The target is a cupin domain-containing protein from Bryobacterales, possibly one domain of a longer chain. The binder, an antibody Fv, sits against loops and neighbouring strands of this fold.

Target sequence: MSEKYIFVNDLKDHSPLPENGILSRTLQNDTRTKVIQFTFAPGQELSAHTAPMPATIYIVSGEATLRLGEDTMEAAEGAFAYMTPLLEHGIQAKSEVVMLLTMIKNPPADPKP

Starting antibody: VH: QVQLQQSGGGSVKPGGSLKLSCSASGFTFNDYIMSWVRQTPEKRLEWVASMAYGGNALYPDTVKGRFTISRDTVKNIVYLQMSSLRSEDTAMYYCVRVDFGFDYWGQGTTVTVSS VL: DVLLTQTPLSLPVSLGEQASISCRSSQSINDDDEGSEFEWYLQKPGQSPKLLIYKISDRASGVPDRFSGSGSGTDFTLKISRVEAEDLGIYYCFQFYGRSFTFGGGTKLEIK

Co-folded model of the target and the binder:
């Protein structure tokens, strides 16, 4: 049974961060949408990724370096990026980072059974 | 109905070039990622290029720098420009639409690279 | 790159028998990762490949319920509960992860 909504009062209130790791928390995952919160320990990196659908990155807290295609930019709390499909991207955390990733996938050409 | 009609194959010597074409109809071309997948004589399937509506393209290392995917969004045609062709590029090349998976495949176009 | 190893390479069956095809990936495949996908394709003789299963276990439109996909981590299986003549051909597993798109080597399903 799917829920009518998901509410998280504060995304920064997350499970204890693994040492030298990246924690992911799936907030929504259905046929067309995926919403994932990532929490990075300082220095951790997620690189060489693409998505076959549009995606957004929102930096909830912390400081990071974002790579969007061939461009590199510094990002902090409040930074937002919209990525068209297949854009190569990566993020390297400079501090502890909380990031929200939202992806919206078109429905299948044919209905599911 | 979705249609992917391919053309442009043939035989070339190593080092040669070919340009494959794929004409799309029956769907909103600009909403989909288009890809090329090849099938070797040994029946192995290999992905060789993808291009999203926004123009981003991806290639495997085996063809990067030699193959270029492009599209004409007015005529709804996707292309594969192949250069510096090698014998291992001999295959049936399929034009493919991407949604959940490779959901529609063209009829295939044969490329033969031999001395 | 992620490698997919299919077994068996050739699977002779009698009509009406169950068939089972395995695919093992060199890396764990998680549905909750950005852009991660696992699929099965069938190429019947003289035809282009066609999508059978996406997201590990979801049947594509028009695919009979005798086809089922399962698996997690590195081990994935396609089962056909009762093989029919129209099921003969070459089956391929497929994965997408990061920027890597990889097919398995194929399993030919044929009459015993």
């Amino acid at each position: 049974m799917s829920e009518k909504y998901i509410f998280v009062n504060d995304l920064k209130d997350h499970s204890p961060l693994p040492e030298n790791g990246i924690l992911s928390r799936t907030l929504q995952n259905d046929t067309r949408t995926k919403v994932i919160q990532f929490t990075f320990a300082p220095g951790q990196e997620l690189s060489a990724h693409t998505a076959p659908m549009p995606a957004t990155i929102y930096i909830v807290s912390g400081e990071a370096t974002l790579r969007l295609g061939e461009d590199t930019m510094e990002a902090a709390e409040g930074a937002f990026a919209y990525m068209t499909p297949l854009l190569e991207h990566g993020i390297q955390a400079k501090s502890e980072v909380v990031m929200l990733l939202t992806m919206i996938k078109n429905p299948p050409a044919d209905p599911k059974p | 109905q979705v249609q992917l009609q391919q053309s442009g194959g043939g035989s070339v010597k190593p080092g040669g070039s070919l340009k494959l074409s794929c004409s799309a109809s029956g769907f909103t071309f600009n909403d989909y990622i288009m890809s090329w997948v090849r099938q070797t004589p040994e029946k192995r399937l290999e992905w060789v290029a993808s291009m999203a509506y926004g123009g981003n393209a991806l290639y495997p290392d085996t063809v990067k720098g030699r193959f270029t995917i492009s599209r004409d969004t007015v005529k709804n045609i996707v292309y594969l420009q192949m250069s510096s062709l090698r014998s291992e590029d001999t295959a049936m090349y399929y034009c493919v639409r991407v949604d959940f998976g490779f959901d529609y495949w063209g009829q295939g176009t044969t490329v033969t690279v031999s001395s | 790159d992620v490698l997919l190893t299919q077994t068996p390479l050739s699977l002779p069956v009698s009509l009406g028998e169950q068939a089972s095809i395995s695919c093992r990936s060199s890396q764990s495949i998680n549905d909750d990762d950005e852009g991660s996908e696992f699929e099965w394709y069938l190429q019947k003789p003289g035809q282009s490949p066609k999508l059978l299963i996406y997201k590990i276990s979801d049947r594509a439109s028009g695919v009979p319920d005798r086809f089922s996909g399962s698996g997690s981590g590195t081990d994935f299986t396609l089962k056909i509960s009762r093989v029919e003549a129209e099921d003969l051909g070459i089956y391929y597993c497929f994965q997408f992860y990061g920027r890597s798109f990889t097919f398995g080597g194929g399993t030919k399903l044929e009459i015993k």

Numbering is sequential along each chain, not by an antibody scheme. All structures and binding changes here come from computer prediction, with nothing measured at the bench. Each variant is compared with the template, the best design so far.

What happens with heavy-chain Asp103→Ser and light-chain Gly98→His? Asp103 has no steady target contact, while the Gly98 backbone hydrogen-bonds to target Thr50.

Result: Predicted affinity holds about level, and the template stays. His98 keeps the hydrogen bond, which needs no particular side chain, and packs against target His49. Contacts lost at heavy-chain Phe100 and light-chain Asp33 may offset that gain.

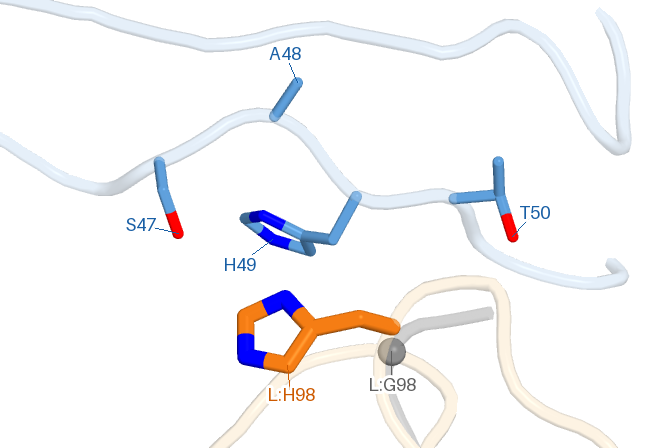
Light-chain Gly98→His near target His49 and Thr50, with the old residue gray, the new one orange and target residues blue. Each close-up shows one of several predicted models, with close polar atoms joined by dashes; some don't hold up in repeat predictions, and the text doesn't count them.

How does the antibody fare with heavy-chain Ile33→Asn and light-chain Arg99→Asn? Ile33 rests against target Pro52, Pro85 and Leu86, and Arg99 forms a salt bridge with target Glu88.

Result: Predicted affinity falls, and the antibody can no longer be placed reliably. A small polar amide supplies neither a hydrophobic surface nor a positive charge, so either substitution could be responsible.

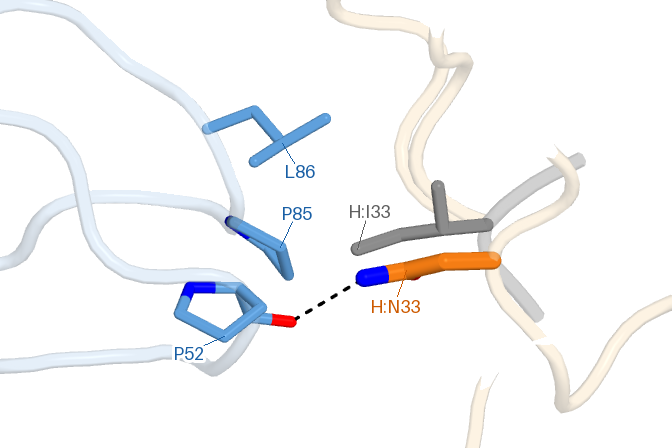
Heavy-chain Ile33→Asn beside target Pro52, Pro85 and Leu86.

What about heavy-chain Asn56→Lys with light-chain Arg59→His? Asn56 hydrogen-bonds to target Thr84 and the Pro85 backbone and packs against Leu86 and Leu87. Arg59 has no lasting contact.

Result: The pair is expected to reduce affinity, and the binding position becomes uncertain. Lysine is the likelier cause, since it is longer than asparagine and its side chain cannot accept hydrogen bonds.

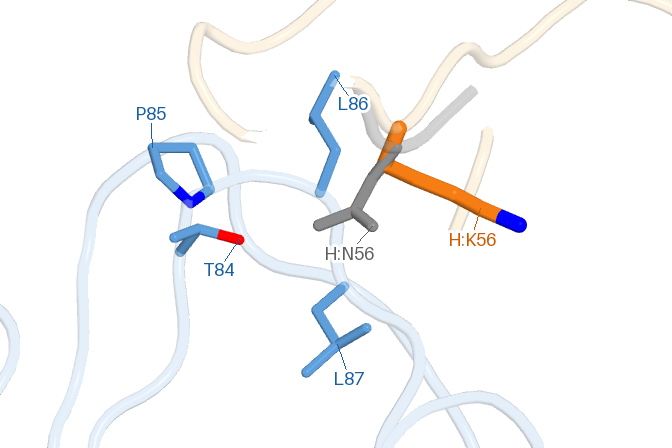
Heavy-chain Asn56→Lys with target Thr84, Pro85, Leu86 and Leu87.

Suppose we make heavy-chain Ser50→Arg and light-chain Asp33→Thr? Ser50 grazes target Leu86, and the Asp33 backbone hydrogen-bonds to target Lys34.

Result: This variant is predicted to diminish binding, and no dependable complex emerges. Arginine may be too bulky beside Leu86, while threonine removes a negative charge near Lys34.

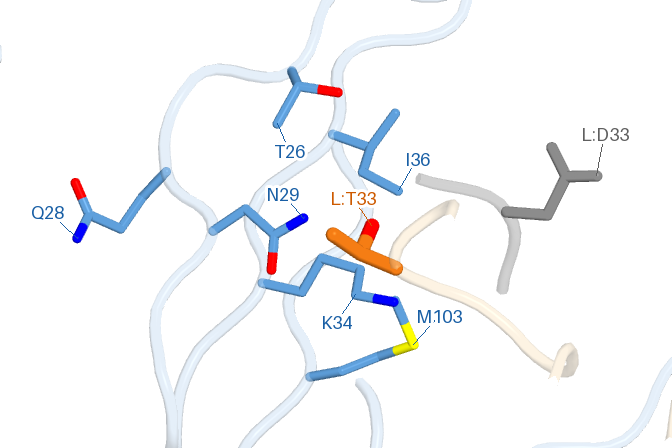
Light-chain Asp33→Thr near target Asn29, Lys34 and Ile36, with the variant overlaid on the template's pose.

What follows from heavy-chain Gly55→Ser and light-chain Phe96→His? Gly55 makes no steady contact, and Phe96 lightly brushes target Thr50 and Pro52.

Result: The substitutions are expected to hurt, leaving the antibody without a clear placement. Such sparse contacts explain little, though both original residues might support the shapes of their loops.

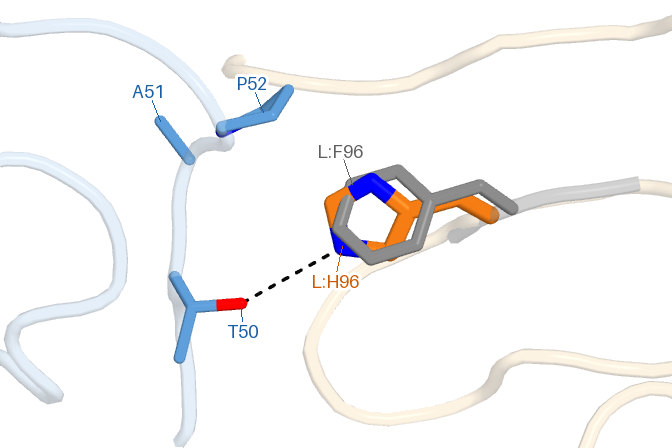
Light-chain Phe96→His next to target Thr50, Ala51 and Pro52.

How do heavy-chain Ser50→Phe and Asp99→Leu compare with the template? Ser50 sits at the edge of target Leu86, and Asp99 skims the target's tail from Lys105 to Ala109.

Result: Predicted affinity falls, with no trustworthy arrangement of the complex. A ring may crowd position 50, and leucine gives up side-chain hydrogen bonding at 99, but the effects cannot be separated.

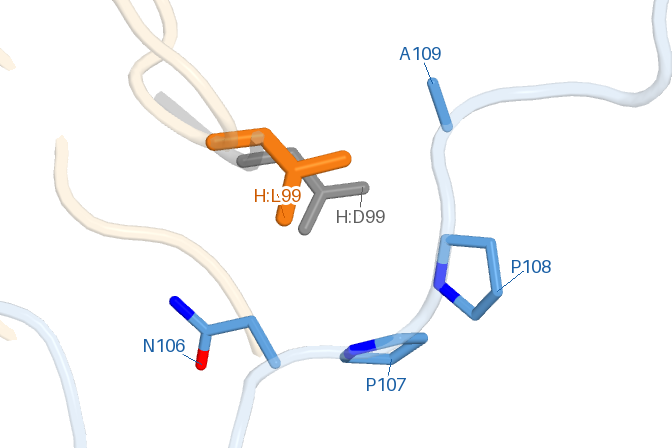
Heavy-chain Asp99→Leu alongside target Asn106 to Ala109.

What do light-chain Phe96→Ala and Arg99→Asp do together? Phe96 lies just within reach of target Thr50 and Pro52, while Arg99 pairs with Glu88.

Result: They are expected to reduce affinity, and the pose is unresolved. Aspartate would face Glu88 with a like charge, and removing the ring may leave a cavity.

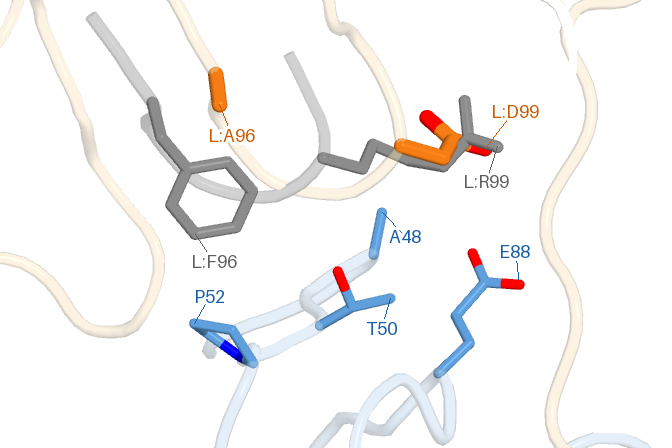
Light-chain Arg99→Asp and Phe96→Ala with target Thr50, Pro52 and Glu88.

Where do heavy-chain Asp99→Asn and light-chain Gly35→Phe take us? Asp99 only skims the target's tail, and Gly35 makes glancing contact with target Thr50 and Pro52.

Result: Predicted affinity rises, and this variant becomes the template. Phe35 packs against target Pro52, Met53 and Met103, and the nearby light-chain Asp32 backbone gains a hydrogen bond to target Ser24. Asn99 still touches the tail only lightly. The ring probably covers a hydrophobic patch that glycine leaves open, although the loss of charge at 99 may also contribute.

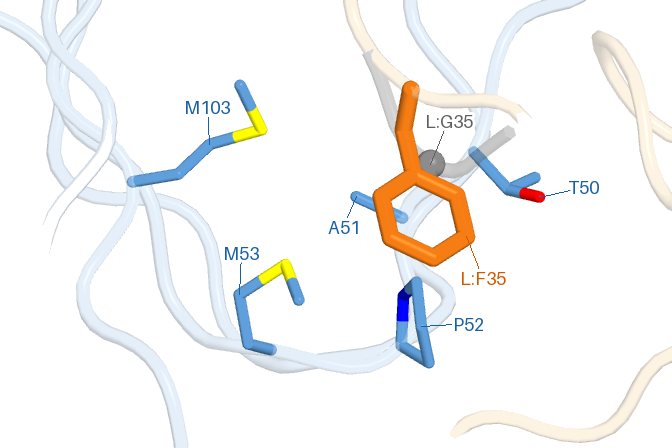
Light-chain Gly35→Phe among target Thr50, Pro52, Met53 and Met103.

What is the effect of heavy-chain Tyr53→His and Phe102→Arg? Tyr53 packs against target Pro85, whereas Phe102 has no steady partner.

Result: The pair is predicted to boost binding, and both substitutions are carried forward. His53 lets go of Pro85, but Arg102 reaches target Ala109 and heavy-chain Phe100 settles against Pro52. A long, positive side chain plausibly suits a tail that carries Asp110.

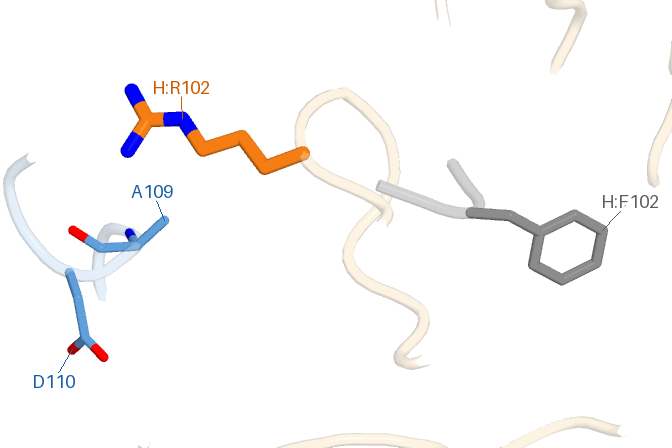
Heavy-chain Phe102→Arg near target Ala109 and Asp110, with the earlier antibody overlaid on the new pose.

And if we try heavy-chain Leu58→Pro with light-chain Phe35→Tyr? Leu58 lies against target Thr50, Leu86 and Glu88, and Phe35 against Pro52 and Met53.

Result: Predicted affinity falls as the antibody shifts. Pro58 retains only Leu86. Tyr35 hydrogen-bonds to target His89 and packs around His49 to Ala51, while light-chain backbone bonds to target Ser24 and Lys34 disappear. The hydroxyl may draw the ring away from its patch, or proline may distort the heavy chain.

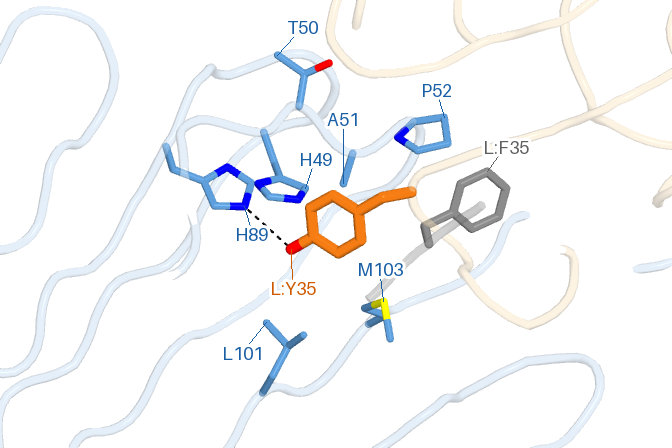
Light-chain Phe35→Tyr with target His49, Thr50, Pro52, His89 and Met103.

What comes of heavy-chain Asp31→Thr and Ser50→Ala? Asp31 just reaches target Asn106, and Ser50 just reaches Leu86.

Result: This combination is expected to hurt. Thr31 has no steady contact, and Ala50 grazes Leu86 much as serine does. The contacts offer little explanation. Still, small and large replacements for Ser50 all occur in variants predicted to bind less well, so bulk may not be the whole story there.

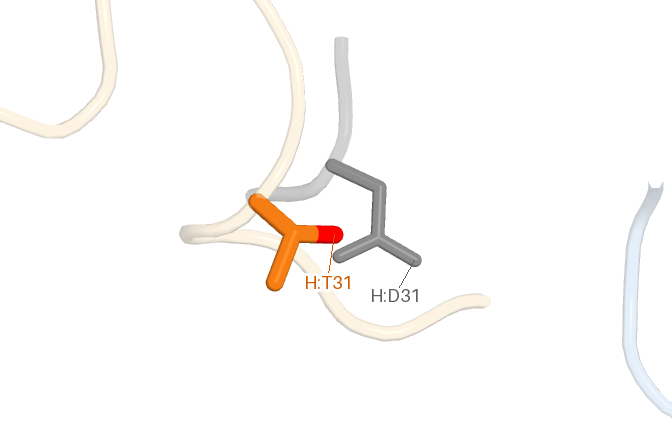
Heavy-chain Asp31→Thr, with no target residue close enough to draw.

How about heavy-chain Arg97→Ala and light-chain Asn30→Gly? Neither original residue touches the target consistently.

Result: The variant is expected to enhance affinity and takes over as the template. Neither new residue engages the target either. However, heavy-chain Asn99 now hydrogen-bonds to the target Asn106 backbone, and both it and heavy-chain Arg102 pack against Pro108, with Arg102 leaving Ala109. The benefit is presumably indirect, perhaps because a smaller residue at 97 lets the CDR-H3 loop settle against the tail.

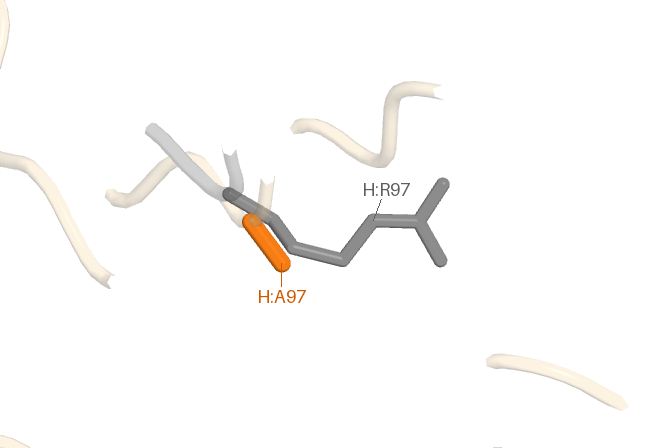
Heavy-chain Arg97→Ala, with no target residue within drawing range.

What do we get from heavy-chain Phe100→Leu and light-chain Arg59→Ala? Phe100 leans on target Pro52, and Arg59 has no regular partner.

Result: Predicted affinity is essentially unchanged, so the template remains. Leu100 packs against target Asn106 and Pro107 instead, apparently trading one contact surface for a comparable one. Ala59 makes no steady contact, and the arginine seems dispensable.

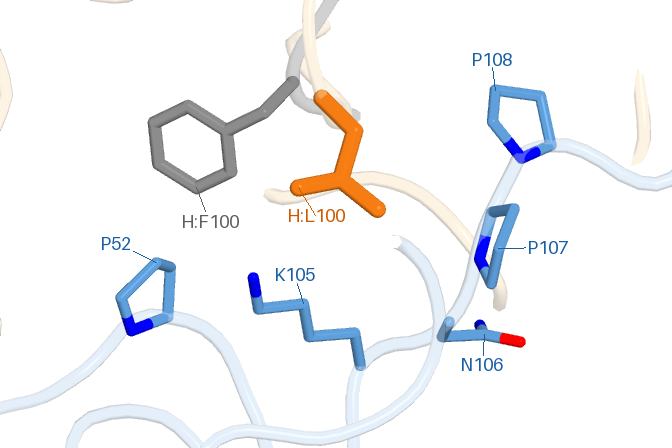
Heavy-chain Phe100→Leu with target Pro52, Asn106 and Pro107.

How does the interface respond to heavy-chain Asn99→Tyr and Arg102→Phe? Both original residues pack against target Pro108, with Asn99 bonding to the Asn106 backbone and Arg102 to the Asp110 backbone.

Result: The substitutions are predicted to diminish binding. Tyr99 keeps a bond to Asn106 and packs more broadly along the tail. Phe102 retains Pro108 but loses the Asp110 bond, and heavy-chain Phe100 leaves Pro52. The extra aromatic packing seemingly cannot repay those losses.

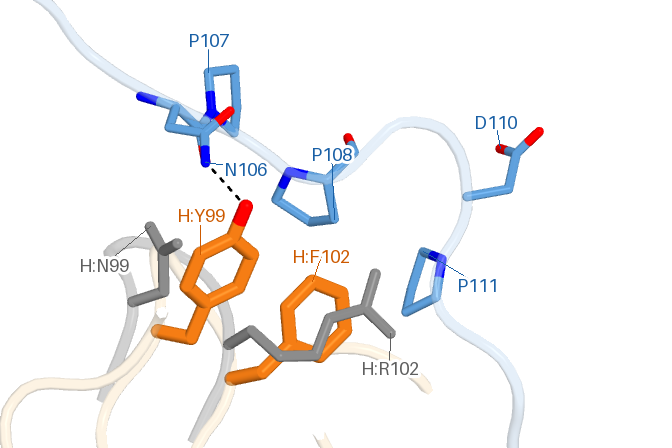
Heavy-chain Asn99→Tyr and Arg102→Phe beside target Asn106, Pro107, Pro108 and Asp110.

What changes with heavy-chain Met51→Phe and Arg102→Asn? Met51 brushes target Leu86, while Arg102 holds Pro108 and the Asp110 backbone.

Result: Predicted affinity falls sharply, and the antibody moves. Phe51 still only brushes Leu86, Asn102 packs against Ala109 alone, and heavy-chain Asn99 loses its hold on Asn106 and Pro108. Asparagine probably lacks the reach of arginine, though the larger residue at 51 could also disturb the antibody's structure.

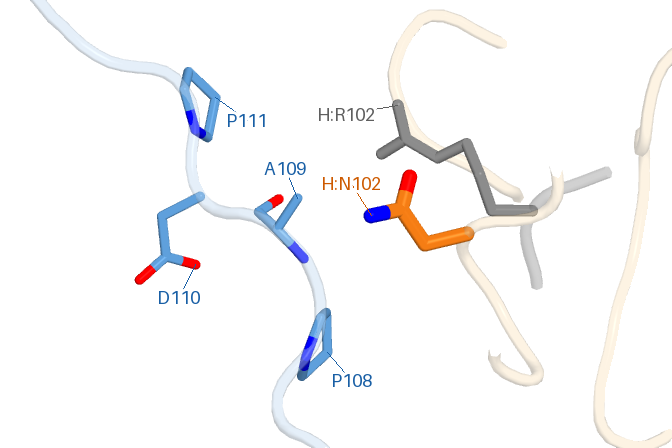
Heavy-chain Arg102→Asn near target Pro108, Ala109 and Asp110.

What should we expect of heavy-chain Leu58→Trp and light-chain Arg99→Tyr? Leu58 fits against target Thr50, Leu86 and Glu88, and Arg99 both packs against Glu88 and forms a salt bridge with it.

Result: The pair is expected to reduce affinity greatly, and no convincing binding position is found. Two large rings may crowd the same spot while leaving Glu88 without its positive partner.

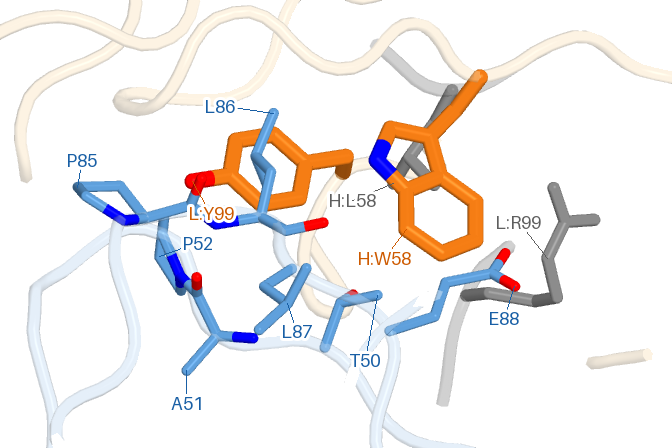
Light-chain Arg99→Tyr and heavy-chain Leu58→Trp around target Thr50, Leu86 and Glu88, with the variant overlaid on the template's pose.

How do heavy-chain Leu58→Ala and light-chain Ser61→Gln turn out? Leu58 spans target Thr50, Leu86 and Glu88, while Ser61 is at the fringe of Lys112 and Pro113.

Result: Predicted affinity falls, and the template is kept. Ala58 has no steady contact, heavy-chain Phe100 loses Pro52, and Gln61 remains peripheral. Together with the proline and tryptophan variants, this suggests that leucine's size and shape suit position 58.

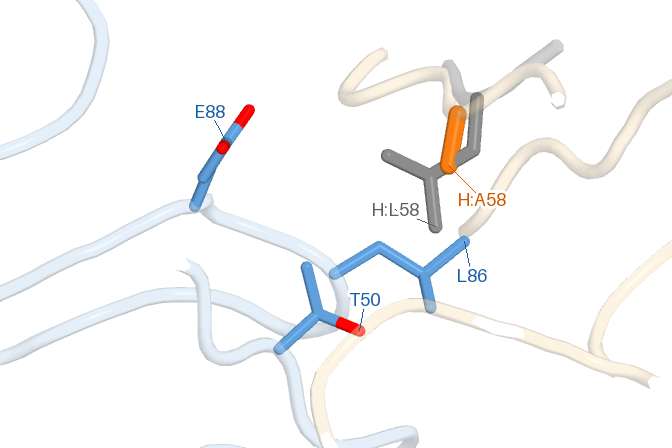
Heavy-chain Leu58→Ala facing target Thr50, Leu86 and Glu88.

The best design overall carries heavy-chain Tyr53→His, Arg97→Ala, Asp99→Asn and Phe102→Arg, plus light-chain Asn30→Gly and Gly35→Phe. It is predicted to bind far better than the starting antibody, with moderate confidence in the modelled interface.

Final antibody: VH: QVQLQQSGGGSVKPGGSLKLSCSASGFTFNDYIMSWVRQTPEKRLEWVASMAHGGNALYPDTVKGRFTISRDTVKNIVYLQMSSLRSEDTAMYYCVAVNFGRDYWGQGTTVTVSS VL: DVLLTQTPLSLPVSLGEQASISCRSSQSIGDDDEFSEFEWYLQKPGQSPKLLIYKISDRASGVPDRFSGSGSGTDFTLKISRVEAEDLGIYYCFQFYGRSFTFGGGTKLEIK

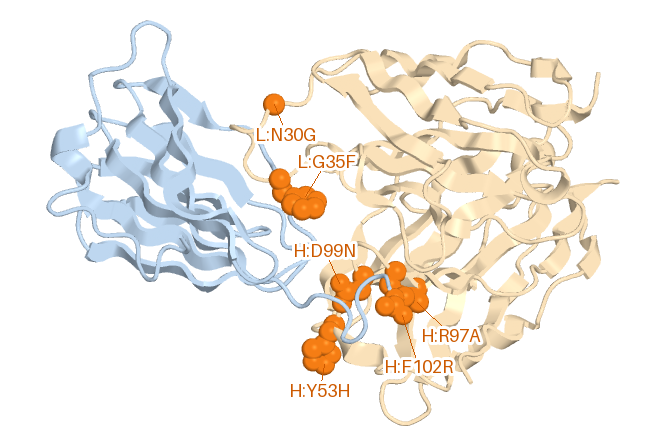
The whole final complex, with the target pale blue, the antibody pale orange and side chains that differ from the start as orange spheres.

What, then, does this target want? Because the substitutions come in pairs, individual preferences remain inferences. The predictions favor hydrophobic cover: light-chain Phe35 on target Pro52, Met53 and Met103, heavy-chain Ile33 on Pro52 and Leu86, and a medium-sized heavy-chain Leu58 between Thr50, Leu86 and Glu88. Heavy-chain position 100 appears to accept phenylalanine or leucine.

They also favor well-matched polar partners: light-chain Arg99 for target Glu88, light-chain Glu34 for His89, and heavy-chain Asn56 for Thr84 and Pro85. Light-chain backbone groups at 32, 33 and 98 bond to target Ser24, Lys34 and Thr50. The target's tail appears to suit a compact heavy-chain Asn99 and a long Arg102, perhaps helped by a small residue at 97.

The predictions discourage removing the positive charge opposite Glu88, replacing heavy-chain Ser50, Leu58 or Arg102 or light-chain Phe96, and adding rings simply to gain contact.